Engineer: The starting design is an 87-residue minibinder against a RES family NAD+ phosphorylase from Pseudomonadota. How does it sit?

Target sequence: MPAEEVPERWYRARIQSGADPYPPIEMMAPPKHLASHGRANPAGIPYLYLASTALTAVSEVRPHTGELASVAEFLVPAGLKIVDLRHPKSSVSPFMLSDEGEISMLRGDIEFLEKLGDELTRPVLPRSAAFDYIPSQYLCEYVKVCGFDGVMYRSSVGDGVNLALFNPALALAGPIRTQLVSRVVVNLA

Starting binder sequence: SESFKEYMSGFSDYVLDKYEEAIDELEREFESGSISDEDLEDDVQAVIIRINELWPDFNEKQKRRGRKLLDRLYDLLEKVRRRIRRQ

Here is the predicted structure of the unmutated complex.
């Protein structure tokens, strides 16, 4: 994937319980003791989950029309080793491949990358998340052990892209804005 | 690569281990009544769905193991549904 297709600005959203926006600390990845199971992370190990647009970020938290969302911006510096799982067969990218060892491993790994991308993008009901995330957590651990900084995958709830950073400290926190959820659109297959 | 193949050979065993642990807990929850039967029914169904979705990744030994886990889940599902009907 060309570097220009990876945005520098990313977004995280939370639904507000009242008119006040969340403070900056509450828009960051949770502390270890509060980190629940996520698509990529096991419980107790927080990752930072970001979306490519504010719209996608808000969509990921499943809002109702009329709710207020706190939307935080984050800057993700260039040069991080991100595995692009949006289109694995067509997207083995130079920014993920820094030497011949990594290139050889990724060529043999296309089925792995497709599996991981599908698992991360899979629609999941909140109640079943602990069972549904088991496969993607295992596969993401492999990517982390290989020395990558995160994974980028298609959103299941919108048109945008999600990013899971294994080290939340790599993202630079920016401004937080309150935004009104004015309309929610449902698409049927 | 050989390291990738070795890692993926553990994938199916890992998920089966985790689902077996989940089934053990669901069976305990049924016996103790610690969660509602409606929630328990939903959880049992979620595990059944995931094992079936992962089925193509299993080899023959893993499929035999998966079938035993599915048998336990369907037995539990029937018990839960019977208890719901008695209410």
């Amino acid at each position: 994937m060309p570097a220009e297709e990876v945005p520098e600005r990313w977004y995280r959203a939370r639904i507000q319980s009242g008119a006040d926006p969340y403070p900056p600390i509450e828009m960051m990845a949770p502390p270890k003791h509060l980190a629940s199971h996520g698509r990529a992370n096991p419980a107790g190990i927080p990752y930072l989950y970001l979306a490519s647009t504010a719209l996608t970020a808000v969509s990921e938290v499943r809002p109702h029309t009329g709710e207020l969302a706190s939307v935080a911006e984050f800057l993700v510096p260039a040069g991080l080793k991100i595995v692009d799982l949006r289109h694995p067969k067509s997207s083995v990218s130079p920014f993920m491949l820094s030497d011949e060892g990594e290139i050889s491993m990724l060529r043999g790994d296309i089925e792995f990358l497709e599996k991981l991308g599908d698992e991360l993008t899979r629609p999941v009901l909140p109640r079943s998340a602990a069972f549904d995330y088991i496969p993607s957590q295992y596969l993401c651990e492999y990517v982390k052990v290989c020395g990558f900084d995160g994974v980028m995958y298609r959103s299941s709830v919108g048109d945008g892209v999600n990013l899971a950073l294994f080290n939340p400290a790599l993202a630079l926190a920016g401004p937080i804005r309150t935004q009104l959820v004015s309309r929610v659109v449902v698409n049927l297959a | 690569s050989e390291s990738f193949k070795e890692y993926m050979s553990g994938f199916s065993d890992y998920v089966l281990d985790k689902y077996e642990e989940a089934i053990d807990e669901l069976e305990r929850e049924f016996e103790s009544g610690s969660i509602s039967d409606e929630d328990l029914e939903d959880d049992v169904q979620a595990v059944i769905i995931r094992i079936n979705e992962l089925w193509p990744d299993f080899n023959e030994k893993q499929k035999r193991r998966g079938r035993k886990l599915l048998d336990r889940l369907y037995d539990l599902l029937e018990k839960v549904r019977r208890r719901i009907r008695r209410q």

Analyst: Two of its helices meet the target. Helix 1 lays F4, Y7, F11, Y14, V15 and Y19 along a largely hydrophobic strip that includes the target's F112, F131, I134, P135, Y138 and Y142. Helix 2 supplies salt bridges to the target's K115, E119, R122, R127 and D132. All structures and binding effects here are model predictions, so experiments might show something different.

Engineer: Binder D43 forms a salt bridge with the target's R127 and lies against F131. What does D43W do?

Analyst: It makes a poorer predicted binder, with no reliable placement on the target. Tryptophan cannot keep the salt bridge, and its bulk may be hard to fit beside F131.

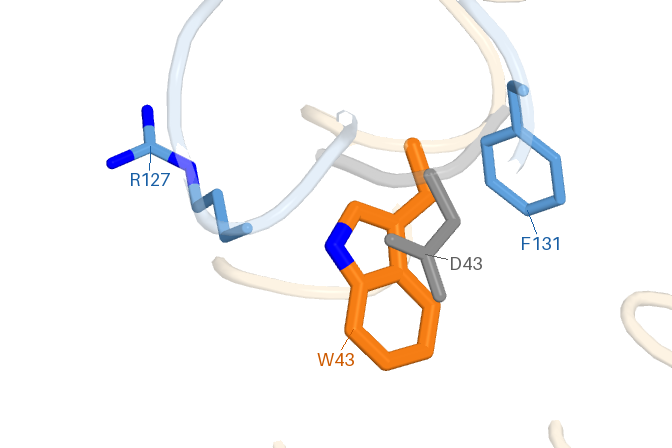
D43W near target R127 and F131, with the old side chain in gray, the new one in orange and target residues in blue. Only one of the repeated predictions is pictured each time, with dashes for its possible hydrogen bonds; the text goes by what most predictions agree on, which may be fewer bonds.

Engineer: What about F11E with Y14F? Binder F11 nestles among the target's K115, P135, Y138 and L139, while Y14 touches I134 and Y138.

Analyst: The predicted effect is negative, and the pose becomes uncertain. A charge in F11's mostly hydrophobic seat seems a likelier cause than losing Y14's hydroxyl, but the swaps are not separated.

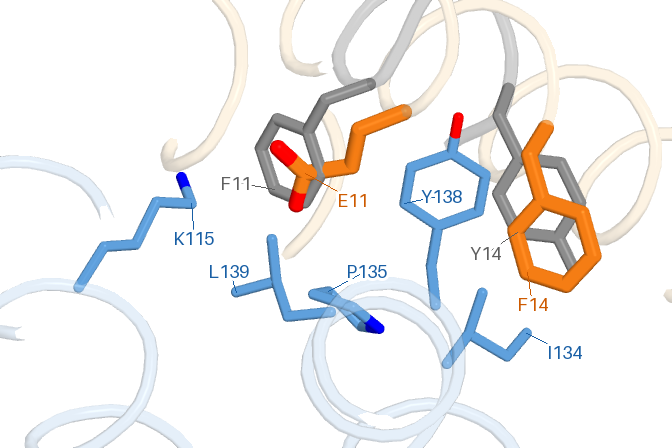
F11E and Y14F with target K115, I134, P135, Y138 and L139.

Engineer: Another variant pairs A22T with R50E. Binder A22 touches the target's F131, and R50 forms salt bridges with E119 and D132 while lying close to R122.

Analyst: This is a poorer predicted binder, with no dependable pose. Glutamate at 50 would face two acidic target residues, which could outweigh any attraction to R122. A22T may contribute too.

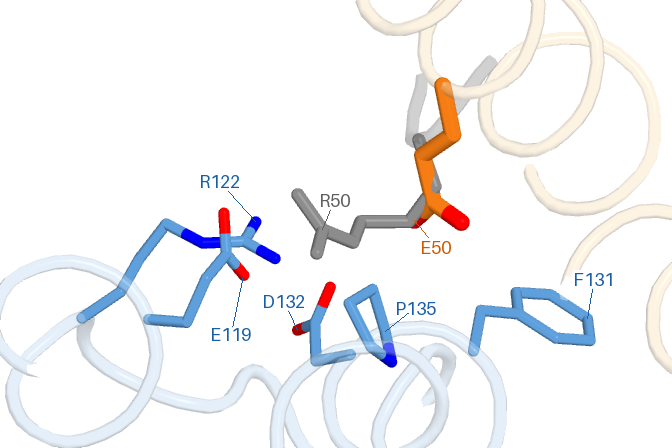
R50E with target E119, R122, F131, D132 and P135.

Engineer: And Y19E with R50I? Besides R50's salt bridges, that involves binder Y19, which hydrogen-bonds to the backbone of target F131 and rests against F131 and I134.

Analyst: The pair has a negative predicted effect and leaves the placement unclear. Isoleucine cannot form salt bridges, and glutamate is a poor substitute for a ring on a hydrophobic surface. Either could be responsible.

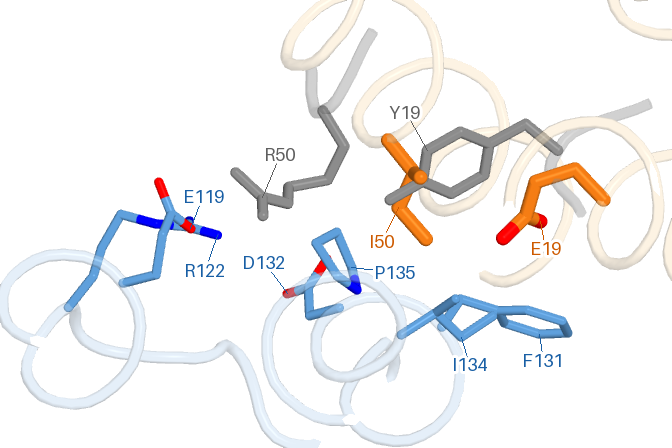
R50I and Y19E with target E119, R122, F131, D132, I134 and P135.

Engineer: Binder V15 sits against the target's I134 and P135. How does V15Y fare?

Analyst: It comes out a poorer predicted binder, without a trustworthy pose. The space that holds valine may be too tight for tyrosine.

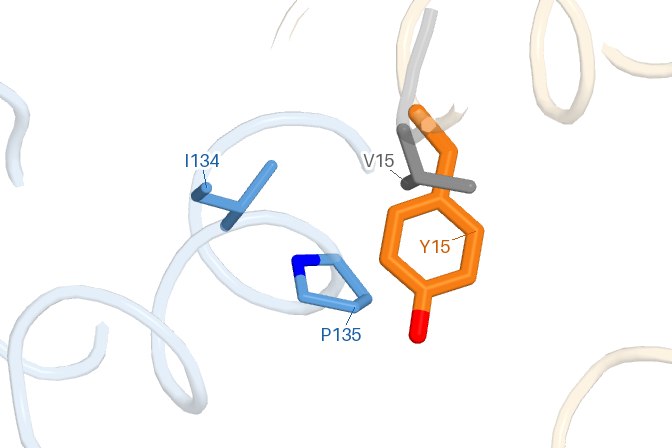
V15Y with target I134 and P135.

Engineer: What happens with E2M and L40R? Binder E2, in the opening loop, has no lasting target contact, and L40 only grazes the target's R127.

Analyst: The predicted effect is positive, so this becomes the parent, with both swaps kept. M2 brushes the target's Y142, R40 makes no consistent contact, and binder R50 gains a contact with P135. These small changes don't clearly explain the gain, and neither swap can take the credit alone.

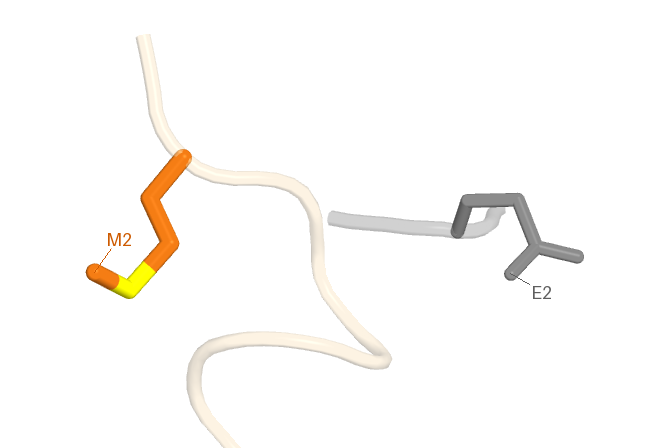
E2M, with the old binder laid onto the new pose and no target residue close enough to be drawn.

Engineer: Now take F11D with A46I. In the parent, F11 touches the target's K115, P135, Y138 and L139 and has a backbone hydrogen bond to Y138. Binder A46 skims S128 and F131.

Analyst: That gives a far poorer predicted binder, with no settled pose. Both variants with an acid at 11 lose ground, suggesting that this seat needs a hydrophobic side chain. Each has a second swap, though, and isoleucine at 46 could add crowding.

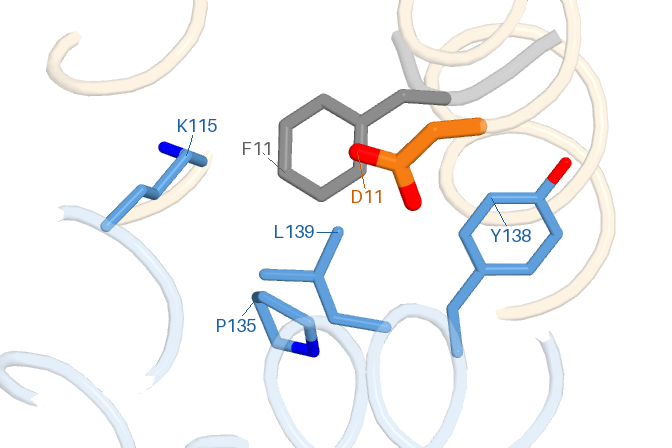
F11D with target K115, P135, Y138 and L139.

Engineer: What about R50H alone? The arginine bridges to the target's E119 and D132 and lies along R122 and P135.

Analyst: The predicted effect is strongly negative, and no convincing pose remains. Histidine is shorter and mostly neutral, so it probably lacks both the reach and the charge for those acids.

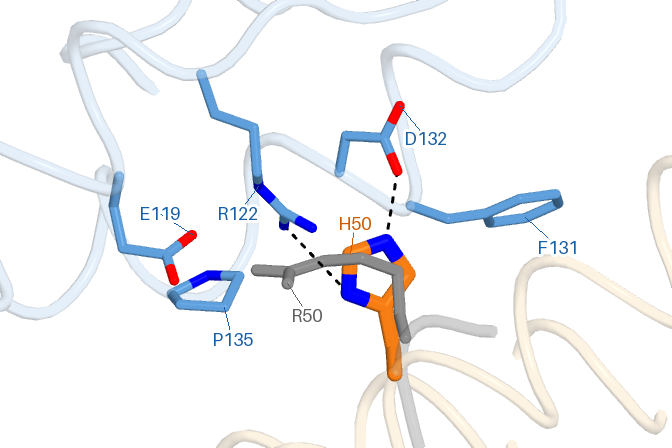
R50H with target E119, R122, F131, D132 and P135.

Engineer: V15A with D43S shrinks two binder side chains. V15 touches the target's I134 and P135, and D43 meets R127 and F131.

Analyst: The variant is a poorer predicted binder. A15 only just reaches I134, and S43 grazes R127 and F131 without a salt bridge. Helix 1 also changes its contacts: F4 gains a backbone hydrogen bond to target Y142, M8 trades F112 for Y138, and F11 loses K115 and L139. Looser packing, the missing charge or both could account for the result.

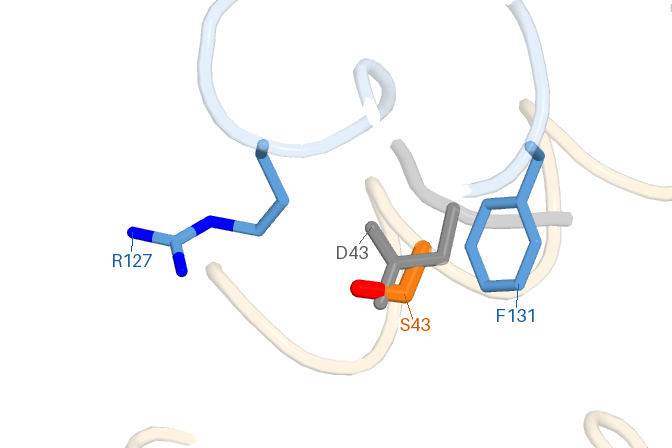
D43S with target R127 and F131.

Engineer: Binder Y7 lies against the target's Y138 and Y142, with hydrogen bonds to Y138 that involve the backbone. What does Y7H do?

Analyst: It yields a much poorer predicted binder whose placement is uncertain. The smaller, more polar ring probably cannot reproduce tyrosine's combination of aromatic packing and hydrogen-bonding reach.

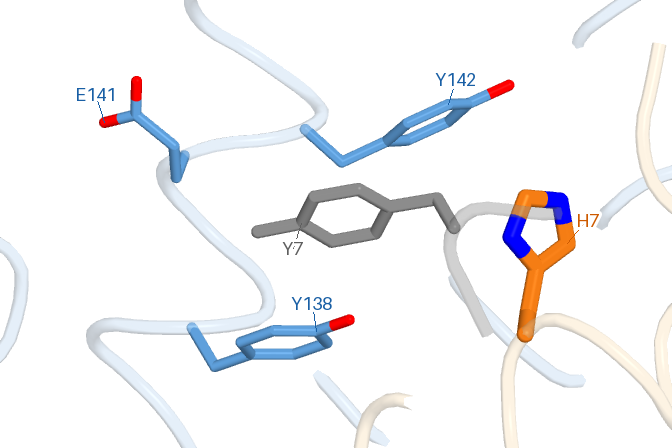
Y7H with target Y138, E141 and Y142, the variant laid onto the earlier design's pose.

Engineer: How about V47L, where the binder's valine touches target F131?

Analyst: This is a better predicted binder and becomes the parent. Leucine still meets F131, and its extra length may improve the fit. Elsewhere, binder F4 gains a backbone hydrogen bond to Y142, and R50 bonds to the backbone of D132. F11's backbone bond to Y138 goes, as do the contacts of V15 with I134 and R50 with P135, so the benefit may not be purely local.

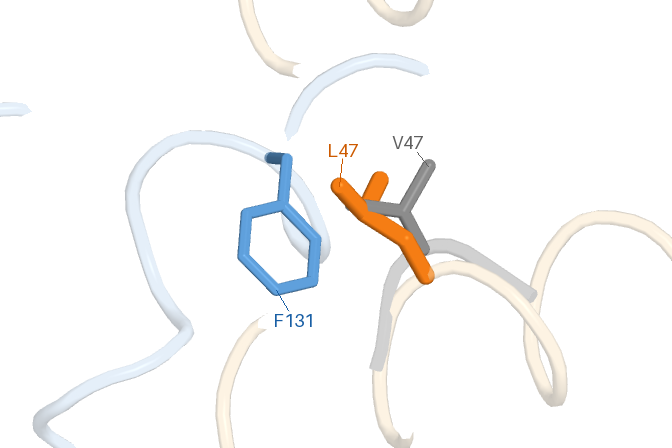
V47L with target F131.

Engineer: Then M8D with L47M? Binder M8 rests on the target's F112 and L139, and L47 on F131.

Analyst: The predicted effect is large and negative, with no reliable pose. Aspartate between hydrophobic residues would give up water with little in return. That makes M8D the likelier cause, although L47M is not seen alone.

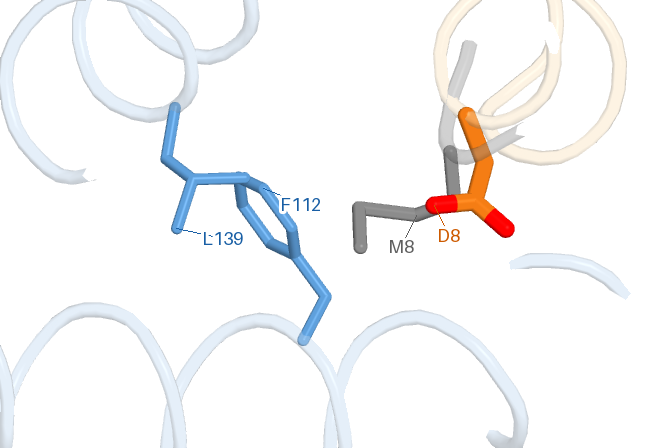
M8D with target F112 and L139.

Engineer: In this parent, R50 has its salt bridges to target E119 and D132, the bond to D132's backbone and a contact with R122. What comes of R50Y?

Analyst: A far poorer predicted binder, again without a clear placement. Tyrosine offers size and a hydrogen-bond donor but no positive charge. Every replacement so far at 50 lacks a dependable positive charge, which points to its importance.

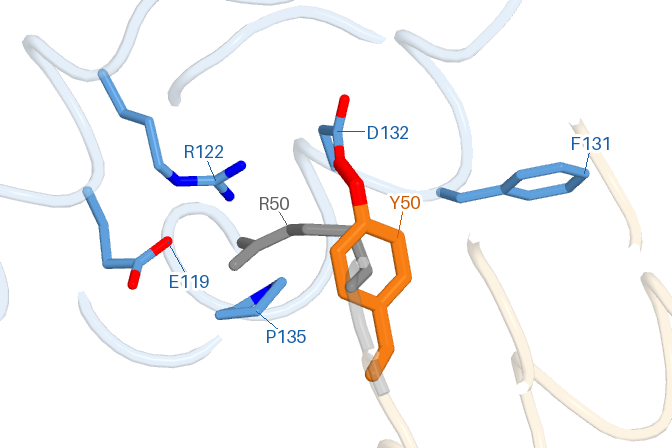
R50Y with target E119, R122, F131, D132 and P135.

Engineer: Binder F4 touches the target's D109 and F112 and has a backbone hydrogen bond to Y142. What does F4P do?

Analyst: The predicted effect is strongly positive, and this variant is the new parent. P4 fits against M105, D109, F112 and Y142, while binder M8 gains K115. R50 loses its salt bridge and hydrogen bond to D132 but keeps E119. Proline is often well tolerated in a helix's first turn, and its compact ring may let this end nestle into the target.

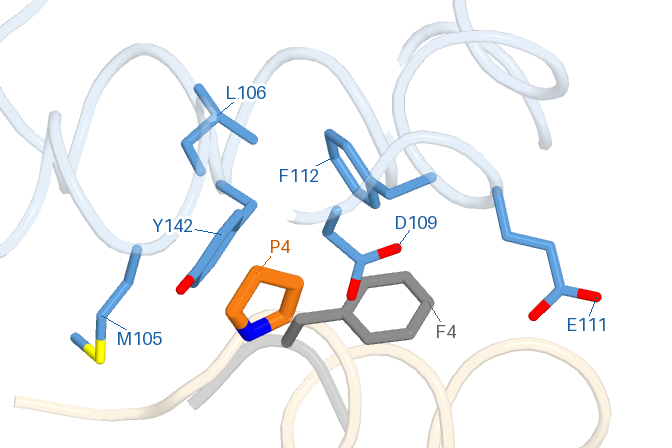
F4P with target M105, L106, D109, E111, F112 and Y142.

Engineer: Binder L26 has no regular contact with the target. What about L26F?

Analyst: The predicted effect is about neutral, so the parent stays. F26 reaches target F131, and R50 regains its links to D132 and P135. Extra contacts need not improve a prediction, perhaps because the binder already covers F131 well.

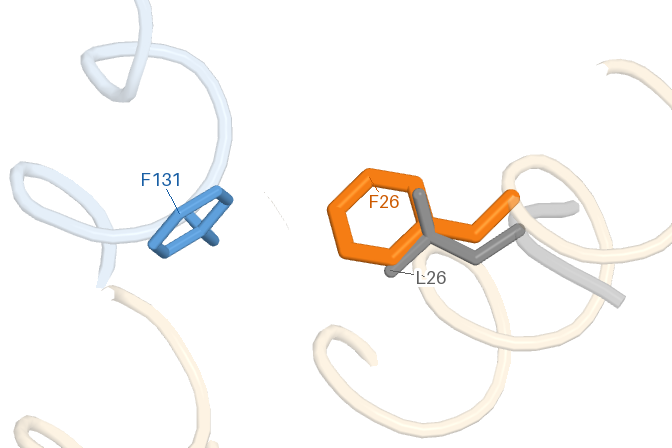
L26F with target F131.

Engineer: And A46G? The binder's alanine now sits against target F131.

Analyst: Predicted binding is essentially unchanged, and the swap is not kept. Glycine hardly reaches F131, which suggests that the alanine's methyl group contributes little.

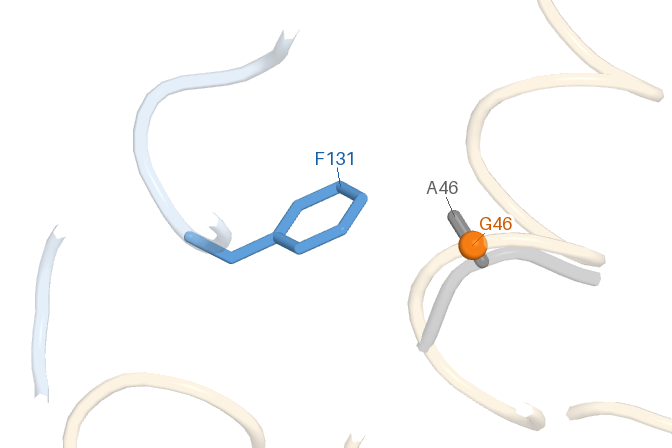
A46G with target F131.

Engineer: R82E reverses a charge on binder helix 3, where R82 has no persistent target contact. What happens?

Analyst: It makes no real difference to predicted binding, and the parent stands. E82 also stays clear of the target, which probably explains it.

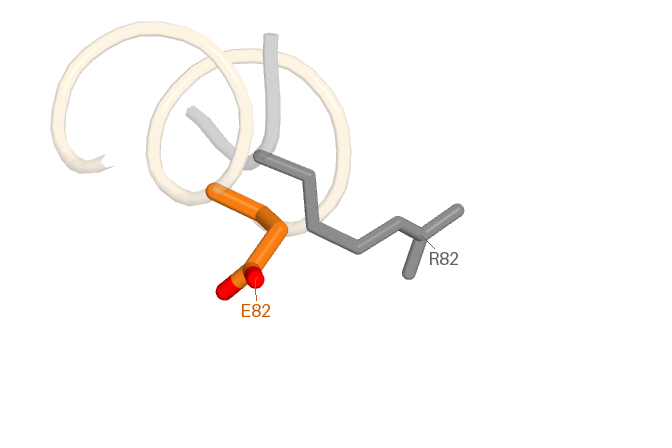
R82E, with no target residue close enough to be drawn.

Engineer: What does Y7R do? Binder Y7 still lies against target Y138 and Y142 and hydrogen-bonds to Y138.

Analyst: It produces a far poorer predicted binder. R7 forms a salt bridge with D109, touches F112 and Y142, and hydrogen-bonds to Y142, while R50 regains D132. But position 7 leaves Y138, binder P4 loses M105 and F112, and M2 loses a backbone bond to Y142. Together with Y7H, this suggests that tyrosine's fit against Y138 matters more than new polar contacts.

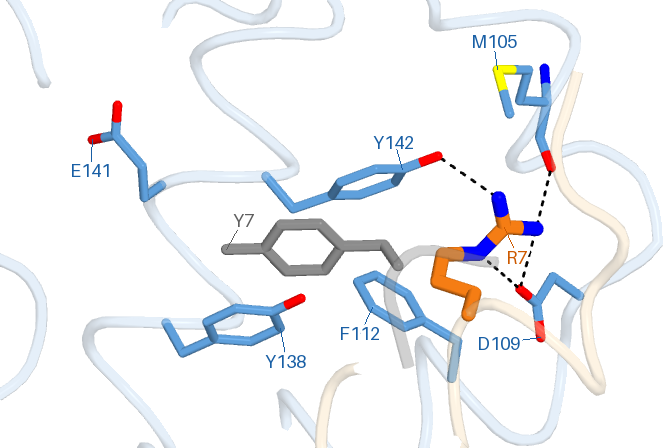
Y7R with target M105, D109, F112, Y138, E141 and Y142.

Engineer: Which design is best overall?

Analyst: The one carrying E2M, F4P, L40R and V47L. It is a far better predicted binder than the start, and its interface is modelled with confidence.

Final binder sequence: SMSPKEYMSGFSDYVLDKYEEAIDELEREFESGSISDEDREDDVQALIIRINELWPDFNEKQKRRGRKLLDRLYDLLEKVRRRIRRQ

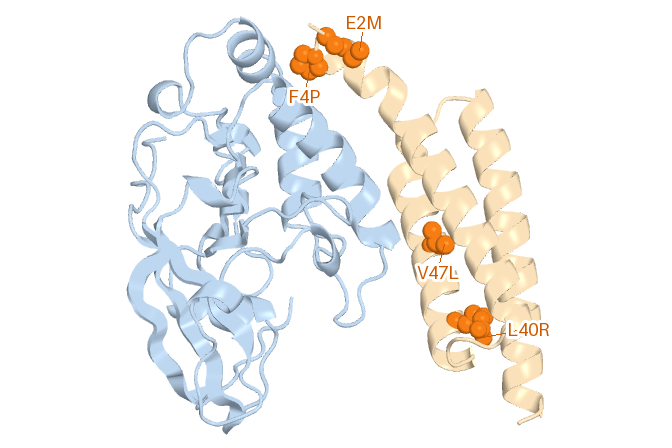
The whole final complex, with the target in pale blue, the binder in pale orange and side chains that differ from the start as orange spheres.

Engineer: So what does this target want from a binder?

Analyst: On helix 1, the predictions favor proline at 4, against the target's M105, F112 and Y142, and tyrosine at 7, against Y138 and Y142. They also appear to favor hydrophobic M8 and F11 around L139, a modest side chain such as valine at 15 by P135, and Y19 against F131 and I134. The evidence for 8, 11 and 19 comes only from paired swaps.

On helix 2, they favor arginine at 50, facing the target's E119, leucine over valine at 47, against F131, and probably aspartate at 43, paired with R127. Binder D39, E53 and D57 form salt bridges with R127, R122 and K115, though no variant tests them. The swaps at 26 and 82, and glycine at 46, matter little.

The predictions argue against acids along the hydrophobic strip, bulky rings at 15 or 43, histidine or arginine at 7, and giving up the positive charge at 50.